# Nanobody substitutions against a bacterial nuclear transport factor 2 family protein

Target sequence (possibly one domain of the protein): MDDREQKLATLRAILEGFNAHDVDAILRHFSRDCVFESPRGPEPCGRRFEGIEEVHRGLSARFETIPDVRYDSHGDFVDGDRAVSEWTIRGTTTDGAAIEVRGCDIWTFAPDGRVAVKNSFWKIRDE

Starting nanobody: QVQLQESGGGLVQPGGSLRLSCAASGTTIGETANGWYRQAPGKERELVASIFKKGFTMYAESVEGRFTISRDNVKNTLYLQMNSLKPEDTAMYYCRDLDTGSWGQGTQVTVSS

The predicted pose of the binder on its target:
């Protein structure tokens, strides 16, 4: 399997992990010093999680705040060590708000093929 | 309230082995993500090994192949088996509940001839 096809397979496995709410299945594809930047938070980058333990907490929080969350894929592409996943996130927050938003991840892969960076973005949905 | 108590540290010669234990109360080891960290003098606390909720493990590169993290859900205890110990493994070792952020008080490991 060539390097690009392996990265695409990794992204598919990660999405499956998200839809199974299985943080272990997601994190096995990540490097120890990985970074996750969430699409929402108090900083210009959203919220930044550095290292596998913080990223574990940040990813787990998605399933805690939107317990029925699902991602519908609109495709991925890879160019070298960078990649993009496009999707729609759907669910209901624990306080009853409906979520349905287009978003994407911009990925950076480490040389060993593990994820170094997951940088997430959502469309801003005005009223 | 989550309480974590490490034990099993001590003085050991290079090449030797130790097994660290972390007894937990107020949390269930088999239902949380857990980690072992260490802090050598003058250095930041670093993650050594982690075990996630469904059993995925990850190790720092410096200890991979020598250390094994495990847990016993009946005893509610997290373990770190440390083999082939080197002087650079000398540190205070801490267990941590990664879901709550709670820390143990630590146990000293000293590897010296």
């Amino acid at each position: 399997m060539d390097d690009r096809e392996q990265k695409l397979a990794t992204l598919r496995a990660i999405l499956e992990g998200f839809n199974a709410h299985d943080v272990d299945a997601i994190l096995r594809h990540f490097s120890r010093d990985c970074v996750f930047e969430s699409p929402r938070g108090p900083e210009p980058c959203g919220r930044r999680f550095e290292g596998i333990e913080e990223v574990h907490r940040g990813l787990s929080a998605r399933f805690e705040t939107i317990p029925d969350v699902r991602y519908d894929s609109h495709g991925d592409f890879v160019d070298g060590d960078r990649a993009v996943s496009e999707w729609t996130i759907r669910g209901t927050t624990t306080d009853g708000a409906a979520i349905e938003v287009r978003g994407c991840d911009i990925w950076t892969f480490a040389p060993d093929g593990r994820v170094a960076v997951k940088n997430s973005f959502w469309k801003i949905r005005d009223e | 309230q989550v309480q974590l108590q490490e034990s099993g540290g001590g003085l050991v010669q290079p090449g030797g082995s130790l097994r660290l234990s972390c007894a937990a109360s107020g949390t269930t080891i088999g239902e949380t993500a857990n980690g072992w960290y260490r802090q050598a003098p003058g250095k930041e606390r670093e993650l050594v090994a982690s075990i996630f909720k469904k059993g995925f493990t990850m190790y720092a590169e410096s200890v991979e192949g020598r250390f094994t993290i495990s847990r016993d859900n009946v005893k509610n205890t997290l373990y770190l088996q440390m083999n082939s110990l080197k002087p650079e493994d000398t540190a205070m070792y801490y267990c941590r509940d990664l879901d709550t952020g709670s820390w143990g008080q630590g146990t000293q490991v000293t590897v010296s001839s």

The site comprised the target's helical residues Asp24, Leu27, Arg28, Ile52, Glu53, His56 and Arg57, with loop residues including Asp22 and Arg32. The nanobody's CDR2 covered Leu27 and Ile52 and hydrogen-bonded to Asp24, CDR1 touched His56, and CDR3 met Glu53 and Arg57.

All structures and effects came from computation rather than experiment. Substitutions were in the nanobody, numbered sequentially along its chain.

## Threonine 28 to isoleucine

With isoleucine at CDR1 position 28, predicted affinity fell below that of the starting design. Thr28 had made no steady target contact, so the contacts did not explain why the variant lacked a reliable pose.

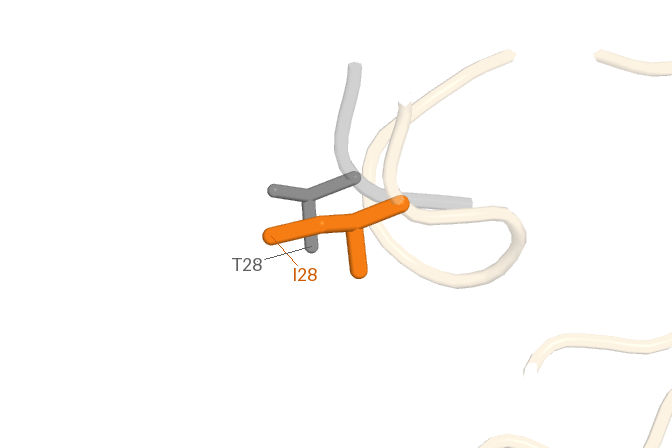
Threonine 28 (old side chain, gray) to isoleucine (new, orange), with no target residues (otherwise blue) near enough to draw. Each close-up shows one of several predicted models, with close polar atoms joined by dashes; the text follows the consensus of the predictions, so the two can differ.

## Arginine 96 to aspartate

For the binder carrying aspartate at CDR3 position 96, modelled association was strongly disfavored. Arg96 had only grazed the target's Glu53, and the variant could not be placed confidently. Reversing the charge near that glutamate may have introduced repulsion.

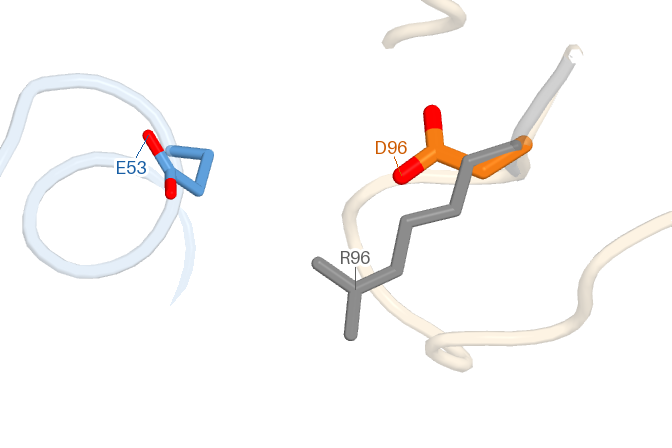
Arginine 96 to aspartate, overlaid on the earlier pose beside target Glu53.

## Methionine 58 to leucine and tyrosine 59 to glutamine

This CDR2 variant was predicted to bind much more weakly than the start. Met58 had rested against the target's Arg32 and Ile52, and Tyr59 had formed a backbone hydrogen bond with Arg32. No dependable pose remained. Branched leucine may have fitted less well than flexible methionine, but the substitutions were not separated.

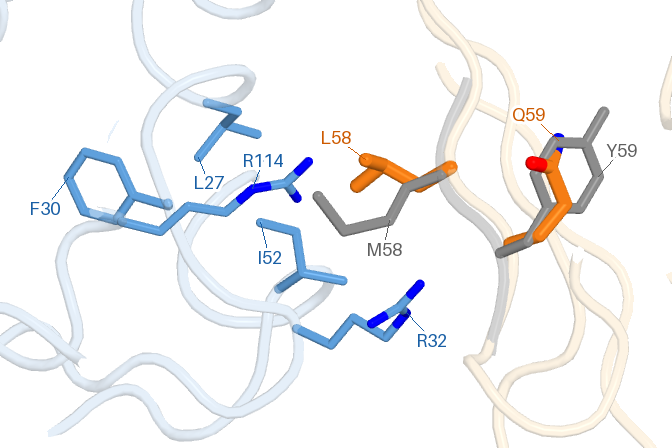
Methionine 58 to leucine and tyrosine 59 to glutamine, overlaid on the earlier pose near target Arg32 and Ile52.

## Phenylalanine 52 to glycine

On replacing Phe52 with glycine, computed affinity dropped sharply. The CDR2 ring had lain against the target's Leu27, Ile52 and His56. Removing it probably emptied a hydrophobic part of the interface, and the pose became uncertain.

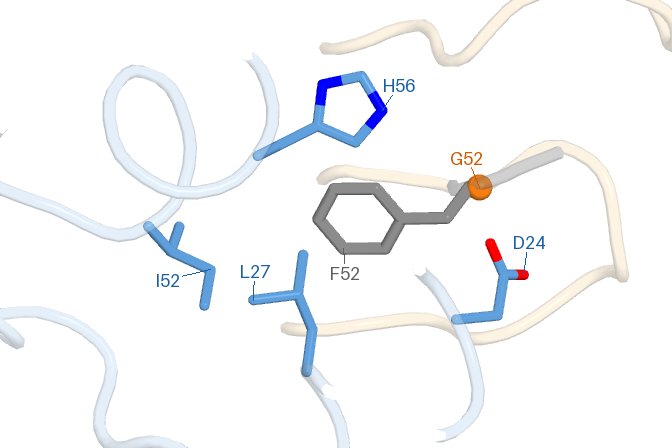
Phenylalanine 52 to glycine, overlaid on the earlier pose near target Leu27, Ile52 and His56.

## Phenylalanine 52 to lysine and glycine 55 to histidine

With these CDR2 substitutions, predicted association was heavily disfavored, and no convincing pose emerged. Lysine brought a charge to the greasy patch Phe52 had covered. Histidine may also have strained the loop where Gly55 had made a backbone hydrogen bond with the target's Asp24.

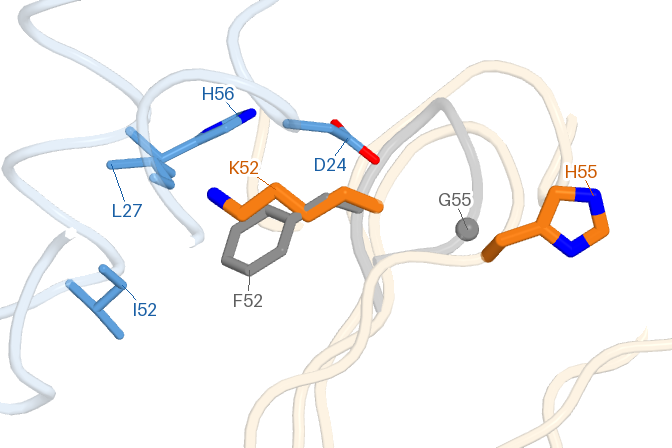
Phenylalanine 52 to lysine and glycine 55 to histidine, overlaid on the earlier pose near target Asp24, Leu27 and Ile52.

## Threonine 32 to asparagine and leucine 98 to tryptophan

Against the starting design, this variant was predicted to bind far more tightly. In CDR3, Leu98 had touched only the target's Glu53, whereas Trp98 spread across Ile52, Glu53 and His56. CDR1 position 32 made no steady contact before or after. The broad indole ring was therefore a plausible cause, although it was never tested alone.

Elsewhere, the binder's Arg96 settled against Glu53. Its Phe52 lost contact with His56, Phe56 lost Leu27, and Asp99 lost its backbone hydrogen bond with Arg57. Both substitutions were carried forward in the new best design so far.

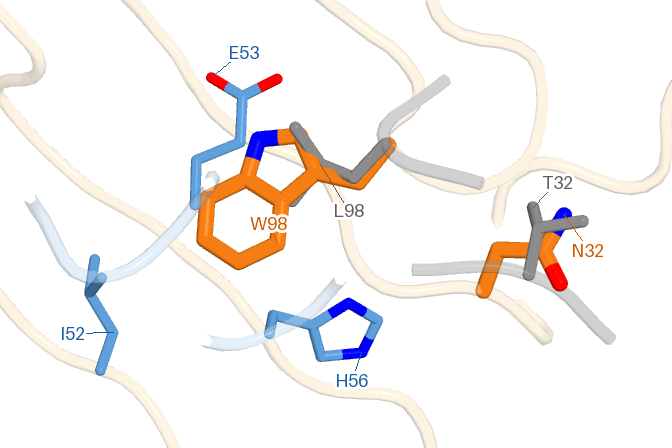
Leucine 98 to tryptophan and threonine 32 to asparagine, with target Ile52, Glu53 and His56.

## Lysine 53 to arginine and tryptophan 98 to lysine

With this pair, expected affinity fell far below the best design so far, and the placement was unreliable. In CDR2, Lys53 had shared a backbone hydrogen bond with the target's Asp24. Arginine preserved its charge, so suspicion fell more on the slender Lys98, which probably could not replace the indole over Ile52 and His56.

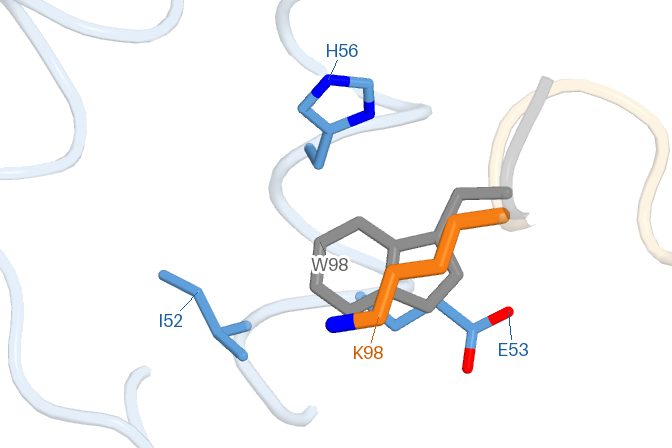
Tryptophan 98 to lysine, overlaid on the earlier pose near target Ile52, Glu53 and His56.

## Methionine 58 to phenylalanine

For the Phe58 binder, modelled association was much less favorable than for the best design so far. The ring kept methionine's contacts with the target's Arg32 and Ile52 and added Phe30, so the contacts alone did not explain the decline. A rigid ring may have suited this space less well than a flexible chain.

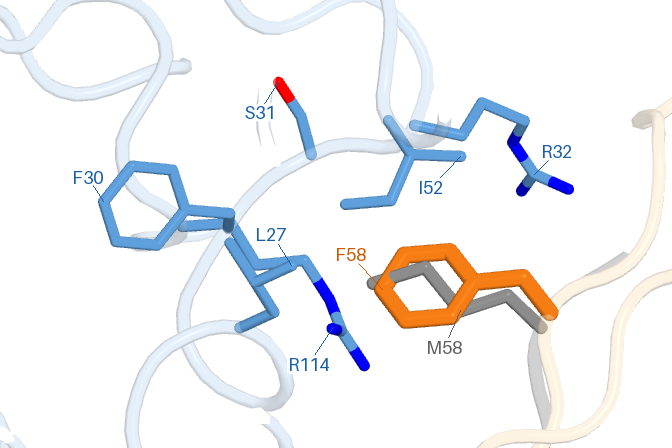
Methionine 58 to phenylalanine, with target Phe30, Arg32 and Ile52.

## Phenylalanine 52 to serine and phenylalanine 56 to tyrosine

This variant was computed to bind far more weakly and had no trustworthy pose. In the best design so far, Phe52 contacted the target's Asp24, Leu27 and Ile52, while Phe56, also in CDR2, leaned on Arg28. Small, polar serine could have explained the loss, leaving the effect of tyrosine's added hydroxyl unknown.

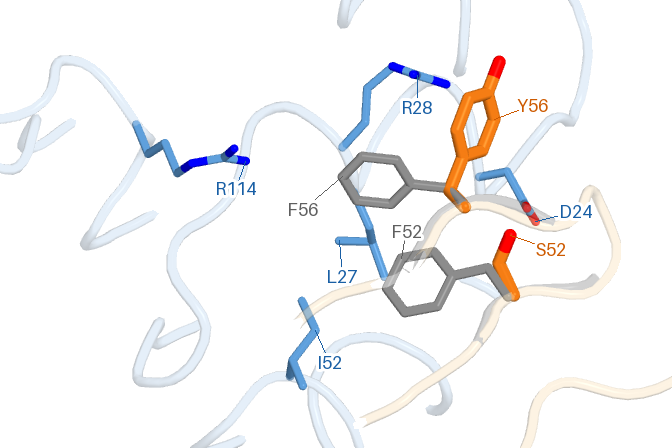
Phenylalanine 52 to serine and phenylalanine 56 to tyrosine, overlaid on the earlier pose near target Leu27, Arg28 and Ile52.

## Alanine 33 to serine and glycine 55 to proline

With these substitutions, predicted affinity decreased. Ser33 in CDR1 touched the target's His56 as alanine had, while Pro55 lost glycine's faint contact with Asp24. The binder's Lys53 gained packing against Asp24 and its Phe56 regained Leu27, without making up the loss. Proline, rigid and lacking a backbone NH, may have suited the loop poorly, though serine could also have contributed.

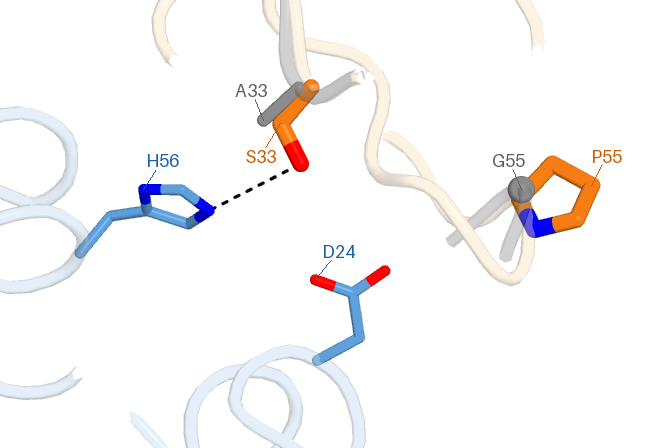
Alanine 33 to serine and glycine 55 to proline, with target Asp24 and His56.

## Phenylalanine 56 to aspartate

For the Asp56 binder, computed association was strongly disfavored, with no well-defined pose. Phe56 had packed against the target's Arg28. Although aspartate can pair with arginine, it removed the aromatic surface and put a negative charge near the target's Asp24, either of which could have been costly.

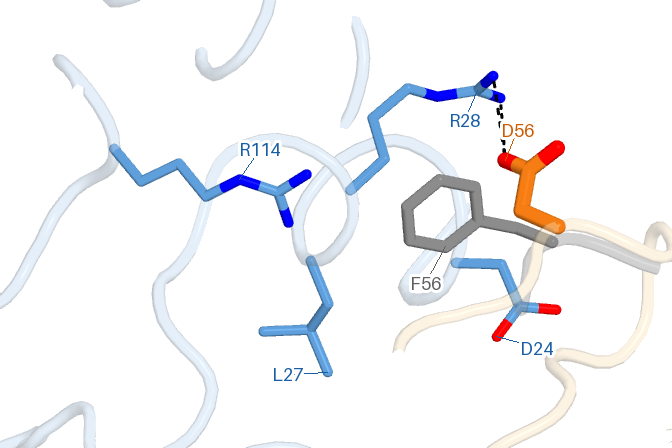
Phenylalanine 56 to aspartate, with target Asp24, Leu27 and Arg28.

## Methionine 58 to tryptophan and tryptophan 98 to asparagine

Compared with the best design so far, this variant was predicted to bind much more weakly and could not be positioned with confidence. Both original residues had touched the target's Ile52. Tryptophan may have crowded position 58 beside Arg32, while asparagine probably left the surface under Trp98 uncovered.

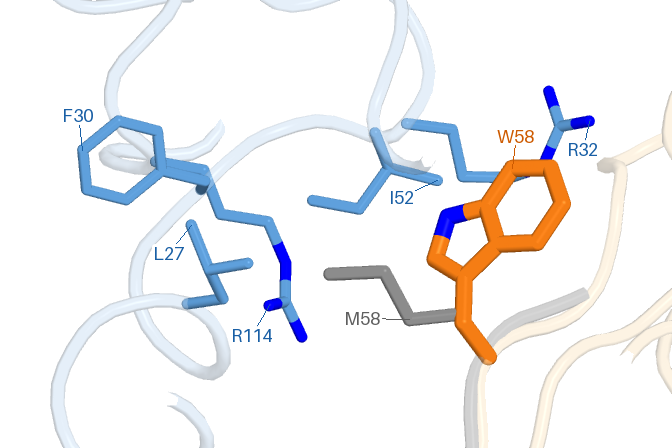
Methionine 58 to tryptophan, overlaid on the earlier pose near target Phe30, Arg32 and Ile52.

## Phenylalanine 52 to arginine

With Arg52, modelled affinity fell steeply and the pose was unresolved. Despite the target's nearby Asp24, a long cation apparently could not stand in for the ring against Leu27 and Ile52. Together with the glycine result, this suggested a need for nonpolar bulk.

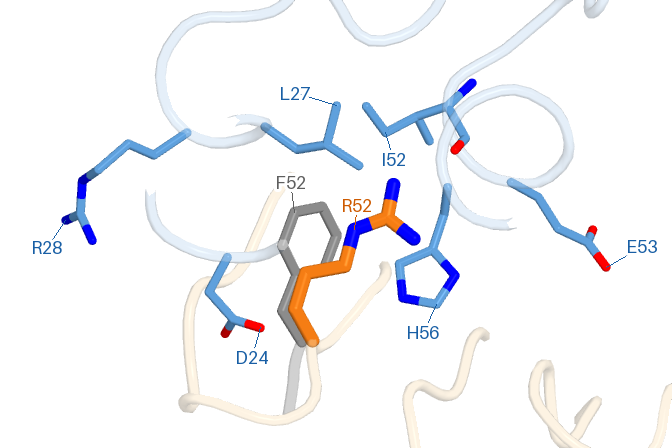
Phenylalanine 52 to arginine, overlaid on the earlier pose near target Asp24, Leu27 and Ile52.

## Phenylalanine 52 to glycine and phenylalanine 56 to isoleucine

For this binder, predicted association was far less favorable, again without a dependable pose. The substitutions removed the rings covering the target's Leu27, Ile52 and Arg28. Gly52 alone had already damaged the starting design, so little could be inferred about Ile56.

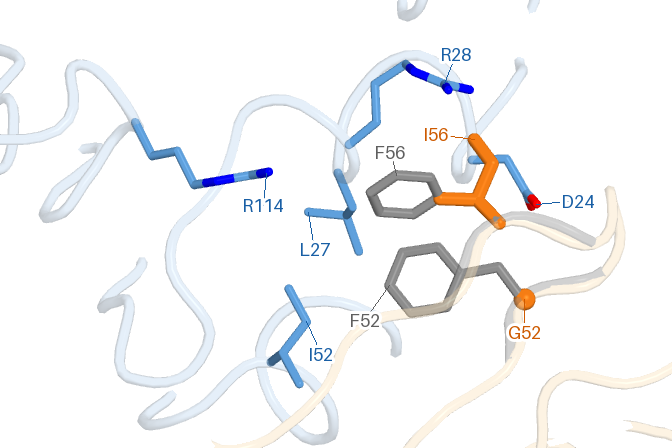
Phenylalanine 52 to glycine and phenylalanine 56 to isoleucine, overlaid on the earlier pose near target Leu27, Arg28 and Ile52.

## Glycine 101 to glutamate

The Glu101 variant was predicted to bind more tightly than the best design so far. Gly101 in CDR3 had made no steady contact, whereas glutamate lay against the target's Arg57 and formed a salt bridge with it. The gain probably came from adding a complementary charge without giving up an existing contact. This variant became the best design so far.

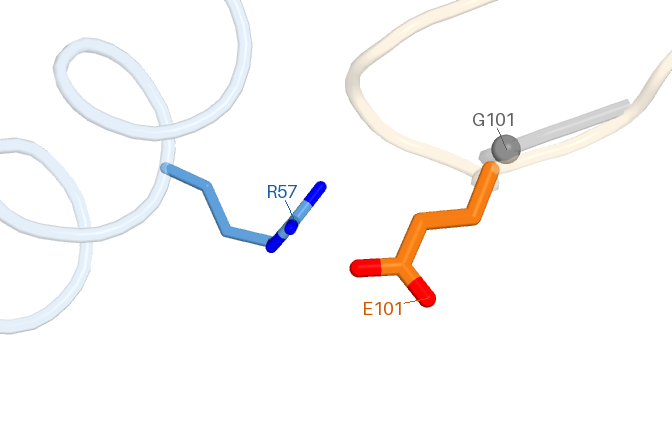
Glycine 101 to glutamate, with target Arg57.

## Lysine 53 to arginine and phenylalanine 56 to leucine

With this pair, expected affinity decreased greatly and the binder shifted on the target. Lys53 and Phe56 had made backbone hydrogen bonds with the target's Asp24, and Phe56 had also packed against Asp24 and Arg28. Neither replacement held a steady contact, and Phe52 lost Asp24 too. The CDR2 loop appeared to have lost its seating, though neither substitution could be singled out.

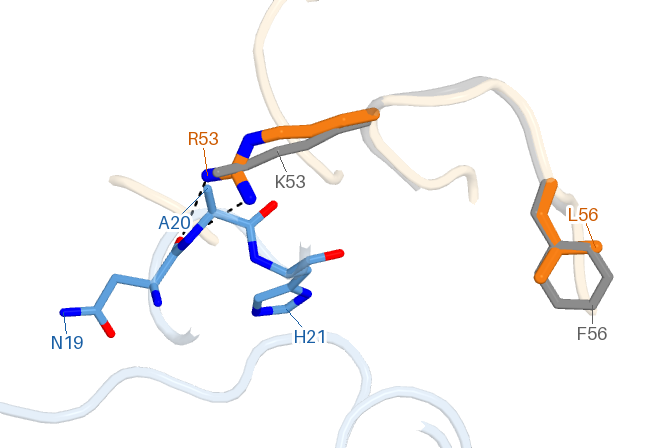
Phenylalanine 56 to leucine and lysine 53 to arginine, with the old binder overlaid on the new pose near target Asn19, Ala20 and His21.

## The final design and the target's preferences

The best design overall carried threonine 32 to asparagine, leucine 98 to tryptophan and glycine 101 to glutamate. It had a confidently modelled interface and was predicted to bind far better than the start.

Final nanobody: QVQLQESGGGLVQPGGSLRLSCAASGTTIGENANGWYRQAPGKERELVASIFKKGFTMYAESVEGRFTISRDNVKNTLYLQMNSLKPEDTAMYYCRDWDTESWGQGTQVTVSS

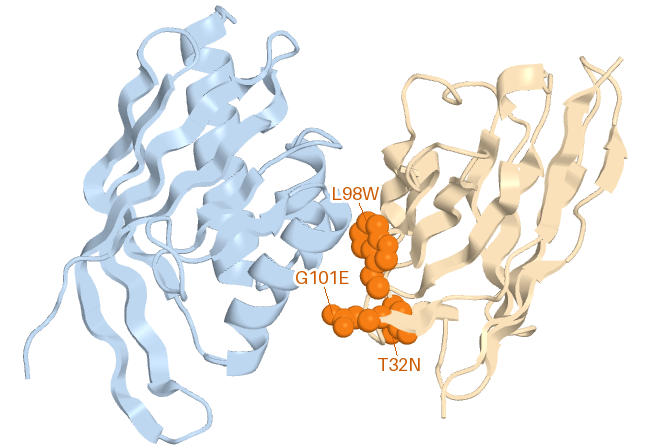
The final complex, with the target pale blue, the binder pale orange and the substituted side chains as orange spheres.

The predictions favored large nonpolar side chains around the target's Leu27 and Ile52: the binder's Phe52 over both, flexible Met58 between Ile52 and Arg32, and Trp98 across Ile52, Glu53 and His56. They also favored keeping CDR2 residues 53 to 56 intact, with backbone hydrogen bonds to Asp24, Lys54 paired with Asp22 and Phe56 against Arg28.

Complementary charges completed the modelled interface. The binder's Glu101 paired with Arg57, and its Arg96, despite lying near that same arginine, paired with Glu53, which also hydrogen-bonded to framework Tyr37.

The predictions argued against small or charged residues at binder position 52, aspartate at 56 or 96, a ring at 58 and, for unclear reasons, isoleucine at 28. Replacing Gly55 or Trp98 also looked unfavorable, although that evidence came only from paired substitutions.